# Tuning a minibinder against an ABM domain protein

A lysine at the end of a target helix offered two things to a binder: a long, positively charged side chain and a backbone open to hydrogen bonding. The target was an ABM domain-containing protein from Actinomycetes, and its partner was an 87-residue minibinder.

Target sequence: MSIEITVVFDVVPDRMDSVTAAFQELCDATREEEGALRFDAFRSEEHRDVVVLVEDWADQEAIDLHMKEPYVADFLARTEGSFVRPPYVHRLRALGA

Starting binder: NMKKYRVVIAPAEGIAGEAIILYYATIEEAFDDIKRELRDLGVDPDEVDYDLLEELAREGKGYFLVVDNDEYDEEERIFIHISEQKQ

In silico complex, binder last:
């Protein structure tokens, strides 16, 4: 079964433009991965300094392969200091499953 | 162009904003500090295969370590990336 993940990032107010660019590059590269079924970043309309990343992976191996890619390390380095708290990671299950 | 190596250590999920990013002049300095950072995370540095880590770094790939965290009764996933910086 696929692995669904949602991550919520609280962005430092003056960093939104640079964070947006970093997410665009990460998402573009990640979507080329065979095991990445979905990898999309969204800005909250109600909380303008919040980014939500929606992920869907074929399996755990797909996630592990993704984390080994240099563009993931690049994203983490580019966004150092850009978040006001550690992001909340939600590995999801359908309600009633 | 004084530091040639960027080290990224990304515990738990990897995308989280708690990545540790460090810069070193030599890979030997990088390994010494990776060991220290792993200890600070509660991970035994001897769990890492440093020869494989160096090989993966030359290929631009991250090193992957899974350890059991008895304190929280869960697995911890640790990713280590070493990237040579351009002049």
């Amino acid at each position: 079964m696929s692995i669904e993940i949602t991550v919520v990032f609280d962005v430092v107010p003056d960093r939104m433009d640079s964070v947006t660019a970093a997410f665009q590059e990460l998402c573009d590269a990640t979507r080329e991965e065979e095991g990445a079924l979905r990898f999309d970043a969204f800005r909250s309309e109600e909380h303008r300094d919040v980014v939500v990343l929606v992920e869907d992976w074929a399996d755990q191996e797909a996630i592990d392969l993704h984390m080994k890619e240099p563009y993931v390390a690049d994203f983490l380095a580019r966004t150092e200091g850009s978040f006001v708290r550690p992001p909340y990671v939600h590995r999801l299950r359908a309600l009633g499953a | 162009n004084m530091k040639k190596y960027r080290v990224v250590i990304a515990p738990a999920e990897g995308i989280a904003g708690e990545a540790i990013i460090l810069y070193y002049a030599t890979i030997e300095e990088a390994f010494d500090d990776i060991k220290r950072e792993l200890r600070d995370l509660g991970v035994d540095p001897d769990e890492v295969d440093y020869d494989l880590l160096e090989e993966l770094a030359r290929e631009g790939k991250g090193y992957f370590l899974v350890v059991d965290n008895d304190e929280y009764d869960e697995e911890e996933r640790i990713f280590i990336h070493i990237s040579e910086q351009k002049q």

All structures and binding outcomes here were predicted by computer, not measured. In the starting model, the binder's strands lay across that lysine, Lys68, and the target's nearby Met67, Ala73 and Leu76, while salt bridges reached the target's Asp64, Glu69 and Asp74. Every mutation was made in the binder, and each variant was built on and compared with the baseline, the best design up to that point.

## 1. I15F/R77N

The binder's loop residue Ile15 had no consistent partner, while Arg77, on strand 4, touched target Gln60 and formed a salt bridge with Asp64. Replacing both was predicted to diminish binding. No reliable pose emerged; the loss of the positive charge may have mattered, but the two mutations could not be separated.

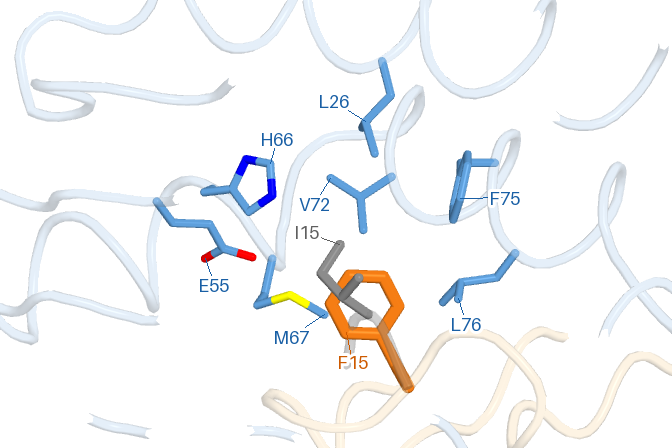
I15F overlaid on the baseline pose, with the old side chain gray, the new one orange and target residues, including Met67, Phe75 and Leu76, blue. These views use one predicted model apiece and draw its polar contacts as dashes; the description keeps to bonds found in a majority of the models.

## 2. F64E

Phe64, on binder strand 3, rested against the target's Asp64 and Lys68. Glutamate in its place was predicted to diminish binding sharply. The binder could not be placed with confidence. In this background, trading an aromatic surface for an acid near target Asp64 was plausibly costly.

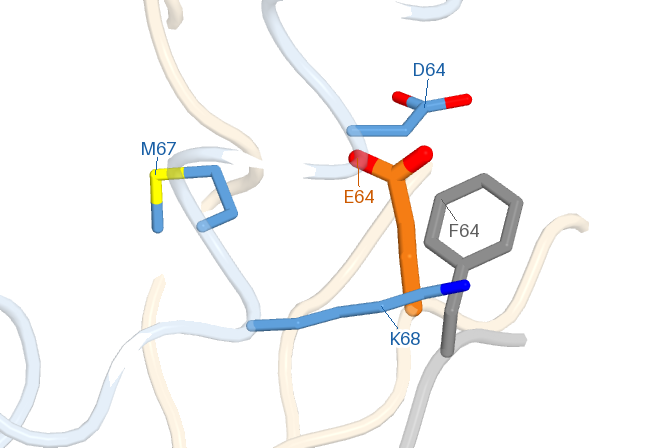
F64E overlaid on the baseline pose beside target Asp64, Met67 and Lys68.

## 3. I21T/F64Y

Ile21, on binder strand 2, touched target Ala77 and Glu80, and Phe64 lay against target Asp64 and Lys68. Predicted binding was greatly diminished, and the pose was uncertain. Threonine offers less nonpolar surface and tyrosine adds a hydroxyl that needs accommodating, so either could have been responsible.

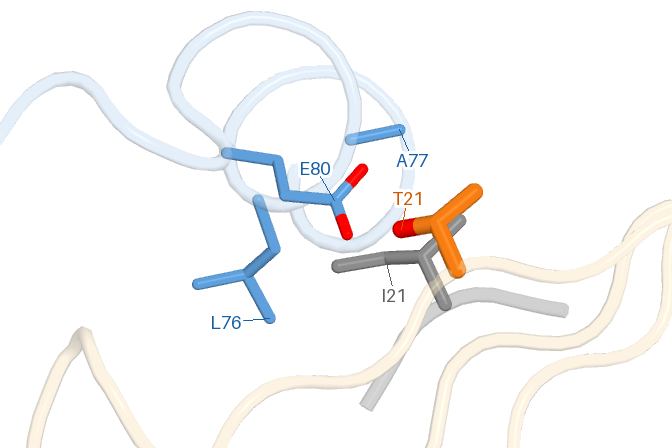
I21T superimposed on the baseline pose near target Leu76, Ala77 and Glu80.

## 4. R6A/F64Y

The same replacement of Phe64 came with the shortening of Arg6, a strand 1 residue that paired with target Asp74 and touched Ala77. The pair was predicted to diminish binding severely, and gave no dependable pose. Alanine cannot form a salt bridge, though the tyrosine shared with variant 3 was also a suspect.

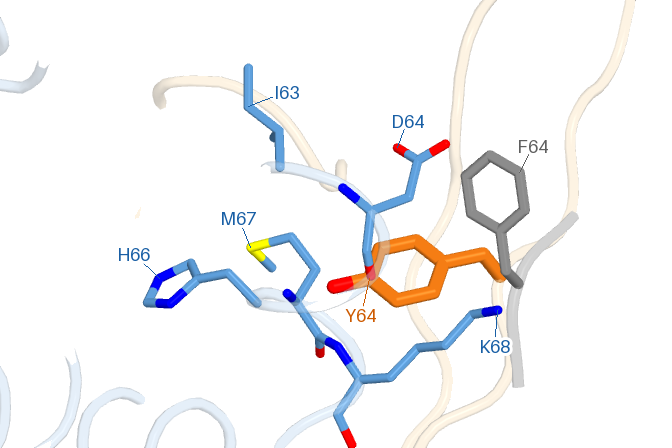
F64Y set on the baseline pose among target Asp64, Met67 and Lys68.

## 5. A19V/F64E

Ala19, in a binder loop, touched target Leu76, while Phe64 covered target Asp64 and Lys68. Together the mutations were predicted to boost binding greatly, and this variant became the baseline.

Val19 kept the Leu76 contact, and the binder's Glu64 formed a salt bridge with Lys68 despite lying near the like-charged target Asp64. Only A19V distinguished this design from variant 2, so valine made the difference when glutamate was present. Its larger nonpolar side chain perhaps seated the loop well enough for the new salt bridge to form.

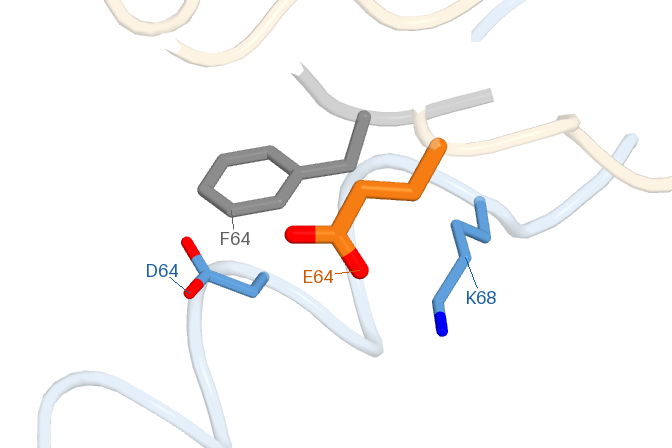
F64E with target Asp64 and Lys68.

## 6. K61R

The binder's loop residue Lys61 paired with target Glu69 and leaned on Pro70. Arginine was predicted to boost binding and was carried forward. It kept both contacts, and its broad, flat guanidinium group may have met the carboxylate with better geometry.

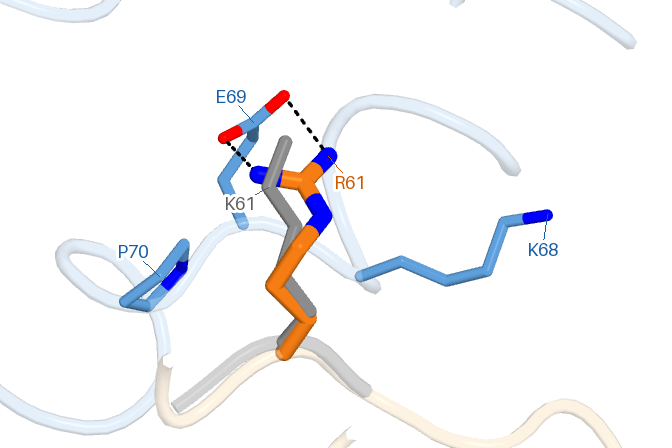
K61R beside target Lys68, Glu69 and Pro70.

## 7. G60W/H81Y

Binder Gly60, in a loop, only grazed target Lys68 and Pro70. His81, on strand 4, hydrogen-bonded to the backbone of target Met67 and touched Lys68, Glu69 and Ala73. The two aromatic replacements strongly diminished predicted binding. With no trustworthy pose, crowding and loss of the hydrogen bond were both possible causes.

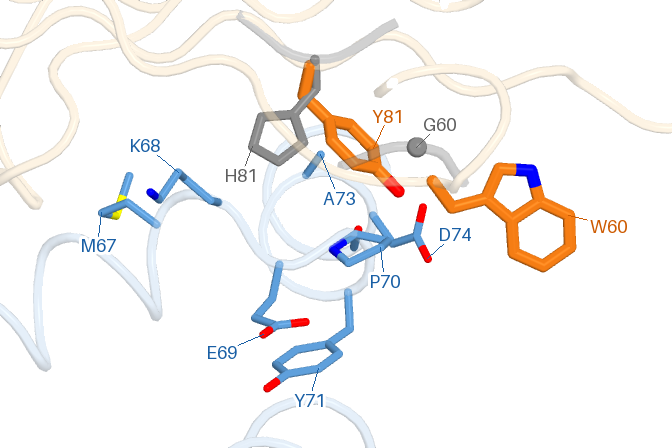
H81Y and G60W overlaid on the baseline pose near target Met67, Lys68, Pro70 and Ala73.

## 8. H81F

This time binder His81, the partner of the target's Met67 backbone, was changed alone. Phenylalanine was predicted to diminish binding. Its ring still touched target Lys68 and Ala73, but the hydrogen bond and the Glu69 contact were gone. Elsewhere, binder Ile15, which had by now reached the target, lost Leu76 and Phe83, and binder Phe79 lost target Asp64. A ring without a polar nitrogen apparently could not do the whole job.

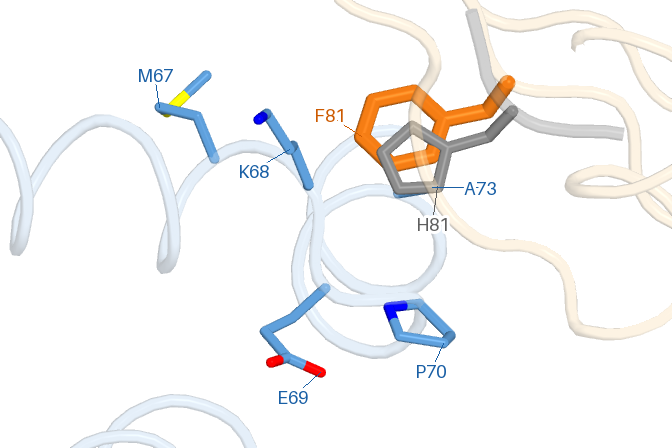
H81F with target Met67, Lys68, Glu69 and Ala73.

## 9. Y23K/H81Q

Tyr23, on binder strand 2, brushed target Ala77, while His81 held the target's Met67 backbone. A steep fall in binding was predicted, with no well-defined pose. Glutamine can donate a hydrogen bond but may have lacked histidine's shape; the lysine's share in the result was unknown.

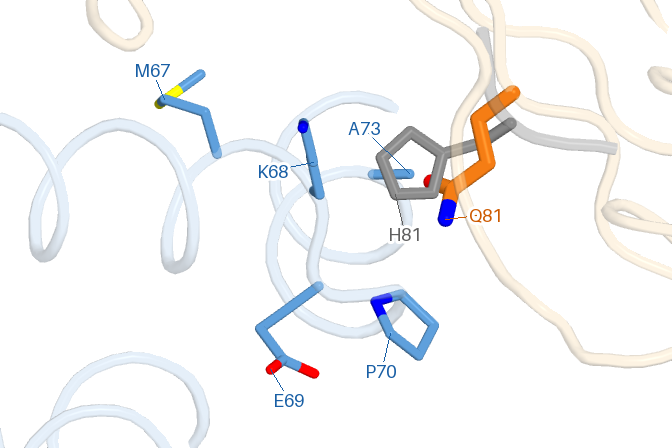
H81Q near target Met67, Lys68 and Ala73.

## 10. A10V

Ala10, on binder strand 1, made only marginal contact with target Met67 and Leu76. Valine was predicted to diminish binding substantially. It settled against Met67, but binder Ile15 lost target Phe83 and binder His81 lost target Glu69. The added bulk may have been hard to accommodate in this baseline.

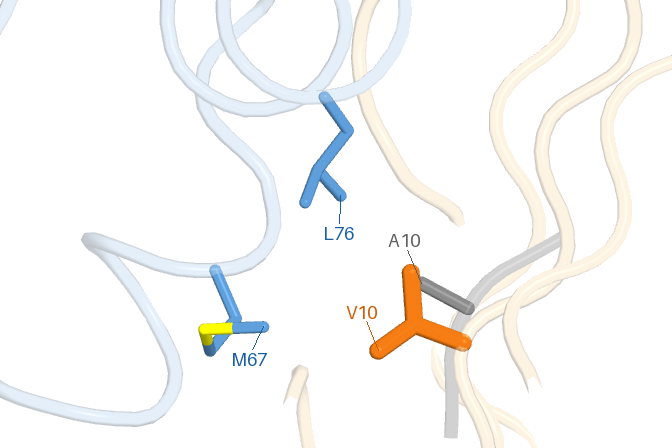
A10V with target Met67 and Leu76.

## 11. I15K/E64W

In the baseline, binder Ile15 nestled among target Phe9, Leu76, Phe83 and Pro87, and binder Glu64 paired with target Lys68. Changing both was predicted to diminish binding heavily. No reliable complex resulted. Placing a charge in a hydrophobic patch and exchanging a salt bridge for a bulky ring were each plausible penalties.

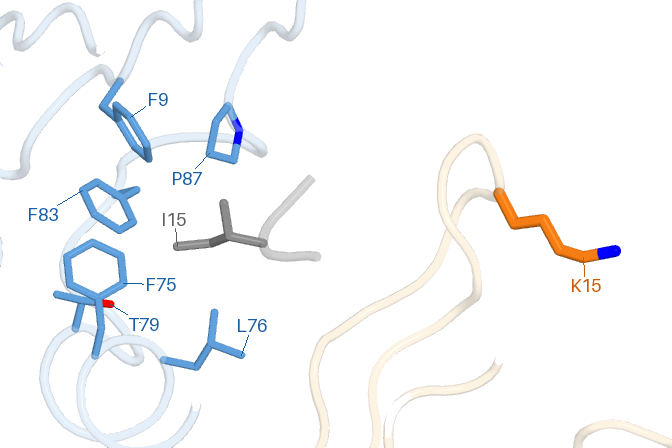
I15K superimposed on the baseline pose among target Phe9, Leu76, Phe83 and Pro87.

## 12. Y23N/E59A

Both binder residues sat at the fringe, Tyr23 just reaching target Ala77 and Glu59, on helix 2, just reaching target Pro70. Computed binding was greatly diminished. Neither replacement kept a consistent contact, and binder Arg61 came away from Pro70. These small changes did not readily explain so large an effect.

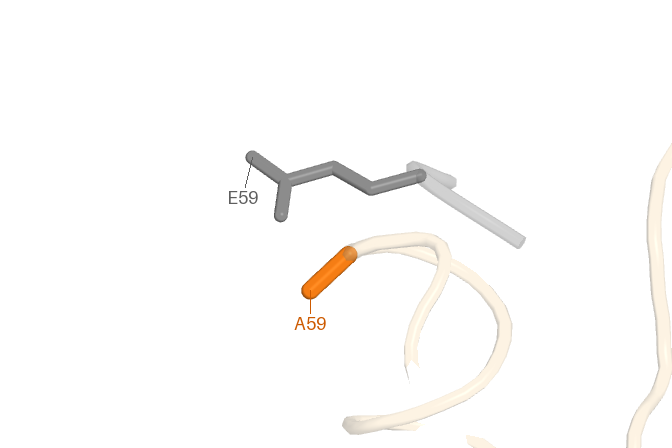
E59A, with no target residue near enough to be drawn.

## 13. G62D

The binder's loop residue Gly62 shared a backbone-to-backbone hydrogen bond with target Lys68. Aspartate here was predicted to diminish binding drastically, and left the pose unresolved. Glycine probably allowed a close approach or a loop shape that a side chain hindered, and target Glu69 may also have repelled the acid.

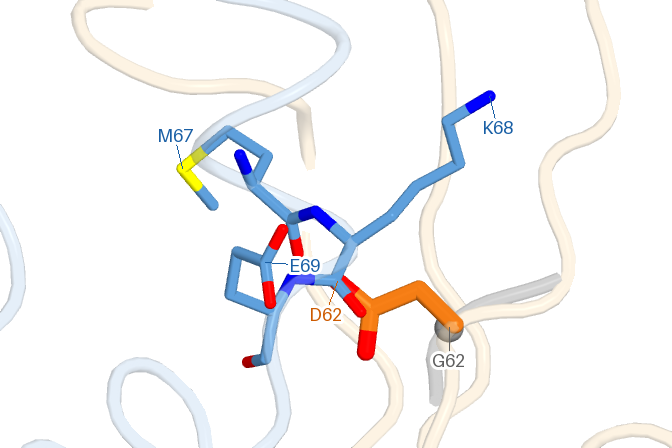
G62D set on the baseline pose beside target Met67, Lys68 and Glu69.

## 14. I21M/R77Y

Binder Ile21 lay against target Ala77 and Glu80, and binder Arg77 paired with target Asp64. The prediction was for much diminished binding, without a credible pose. As in variant 1, the arginine was removed alongside another change, so its salt bridge was implicated but not isolated.

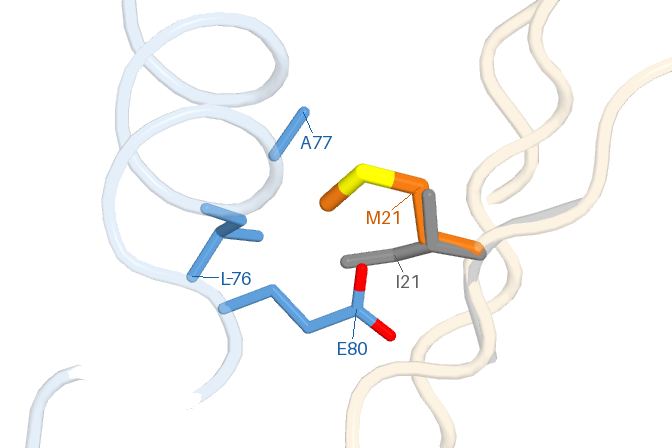
I21M overlaid on the baseline pose near target Leu76, Ala77 and Glu80.

## 15. A10V/L22G

Binder Ala10 skimmed target Met67 and Leu76, whereas Leu22, on strand 2, had no lasting contact with the target. This combination was predicted to boost binding, and both mutations entered the baseline.

Val10 touched Met67, and binder Ile15 gained target Val89. The two contacts lost in variant 10 were lost again, and binder Ile21 left target Ala77. Since A10V alone had fared poorly, L22G accounted for the reversal, although the contacts did not show how. Glycine possibly gave the sheet enough freedom to accommodate valine.

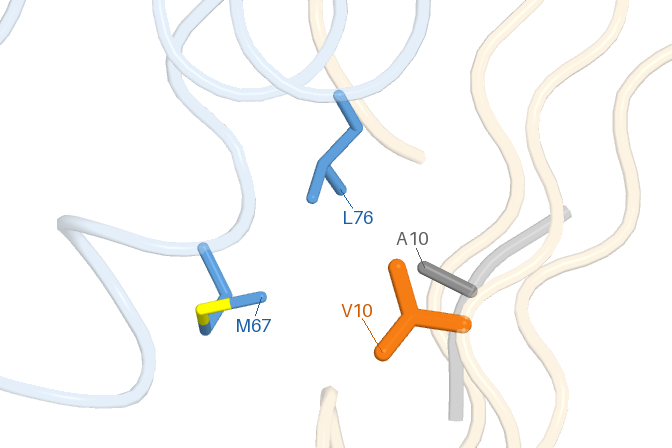
A10V alongside target Met67 and Leu76.

## 16. F79W/H81K

On binder strand 4, Phe79 spanned target Asp64, Met67 and Lys68, next to the hydrogen bond made by His81. Mutating both was predicted to diminish binding severely. The binder's placement was uncertain. Tryptophan may have been too large, or flexible lysine a poor substitute for histidine beside the target's positive Lys68.

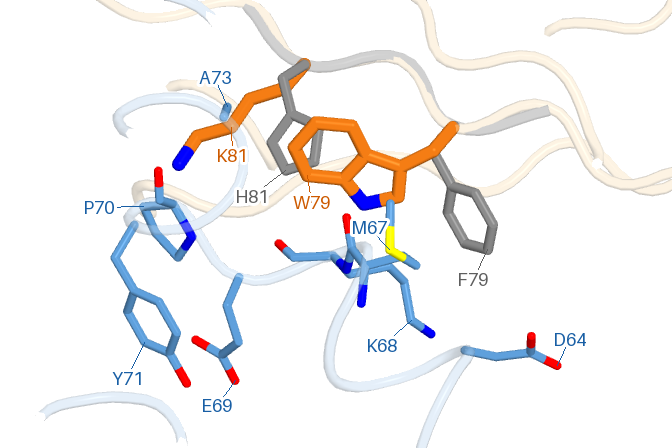
F79W and H81K superimposed on the baseline pose with target Asp64, Met67, Lys68 and Ala73.

## 17. R6M/R61H

The binder's Arg6 and Arg61 formed salt bridges with target Asp74 and Glu69, respectively. Without them, modelled binding was sharply diminished. The binder adopted a different pose, with Met6 against target Val8 and Val50, and His61 grazing target His90. The two charge pairs had probably helped to specify the original site.

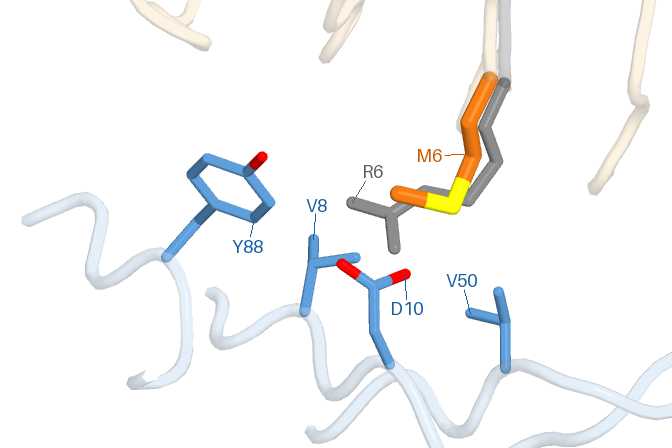
R6M, with the old binder laid onto the variant's pose, near target Val8, Asp10, Val50 and Tyr88.

## 18. I21T/H81N

Binder Ile21 touched target Glu80, and His81 engaged target Met67, Lys68 and Ala73. The smaller polar replacements were predicted to diminish binding by a wide margin. In a shifted pose, Thr21 gained a hydrogen bond to Glu80, but Asn81 retained only Ala73. The new bond apparently did not make up for what was lost.

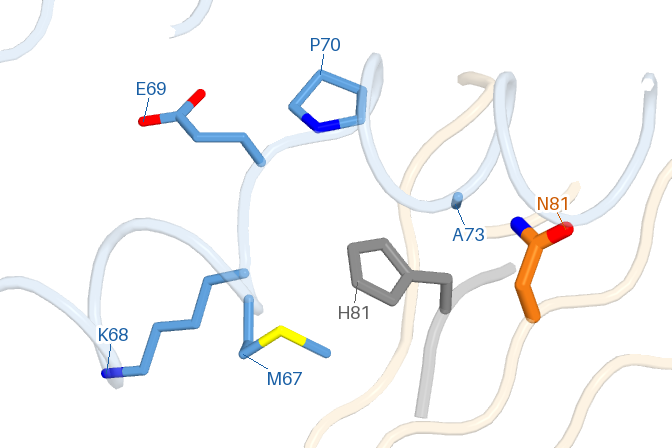
H81N with target Met67, Lys68 and Ala73.

## 19. G62P/D70S

Of these two binder loop residues, Gly62 bonded to the backbone of target Lys68 and Asp70 had no regular partner. Binding was predicted to diminish greatly, and no convincing pose was found. Proline restricts the backbone and lacks an amide hydrogen, making it the likelier cause, though D70S was not tested separately.

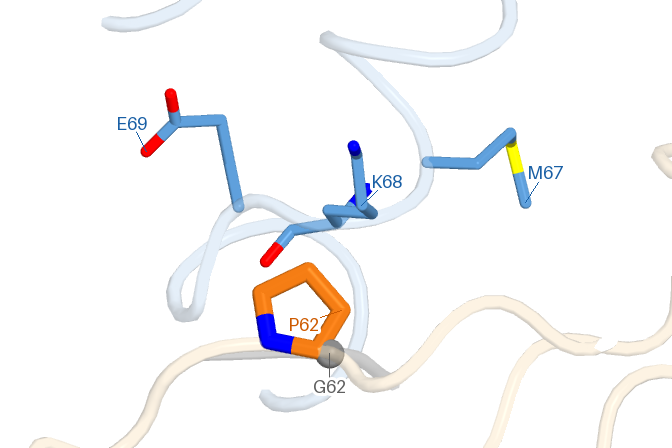
G62P overlaid on the baseline pose beside target Met67, Lys68 and Glu69.

## The final design and what the target wanted

Variant 15 ranked best overall. It carried A10V/A19V/L22G/K61R/F64E, a set predicted to boost binding greatly over the start.

Final binder: NMKKYRVVIVPAEGIAGEVIIGYYATIEEAFDDIKRELRDLGVDPDEVDYDLLEELAREGRGYELVVDNDEYDEEERIFIHISEQKQ

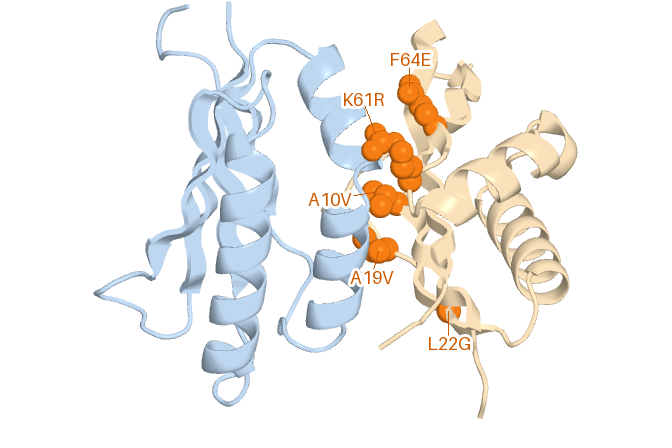
The final complex, with the target pale blue, the binder pale orange and side chains that differ from the start as orange spheres.

The predictions favored a binder that hydrogen-bonded to the target backbone at Met67 and Lys68, using histidine at position 81 and glycine at 62. Every variant that replaced either fared worse, including a single mutation at each.

Around this center, they favored nonpolar binder side chains: Val8 and Val19 on target Leu76, Val10 and Phe79 on target Met67, Ile15 against target Phe9, Pro87 and Val89, and Ile21 along target Glu80. Complementary charges completed the interface, with binder arginines 6, 61 and 77 facing target Asp74, Glu69 and Asp64, and binder Glu64 facing target Lys68.

Variants that removed those arginines, put a charge at binder position 15 or added bulky rings around His81 were disfavored, although that evidence came from paired mutations. Context mattered too: the predictions favored the binder's Glu64 together with Val19, and Val10 together with Gly22, while F64E and A10V each greatly diminished predicted binding when made alone.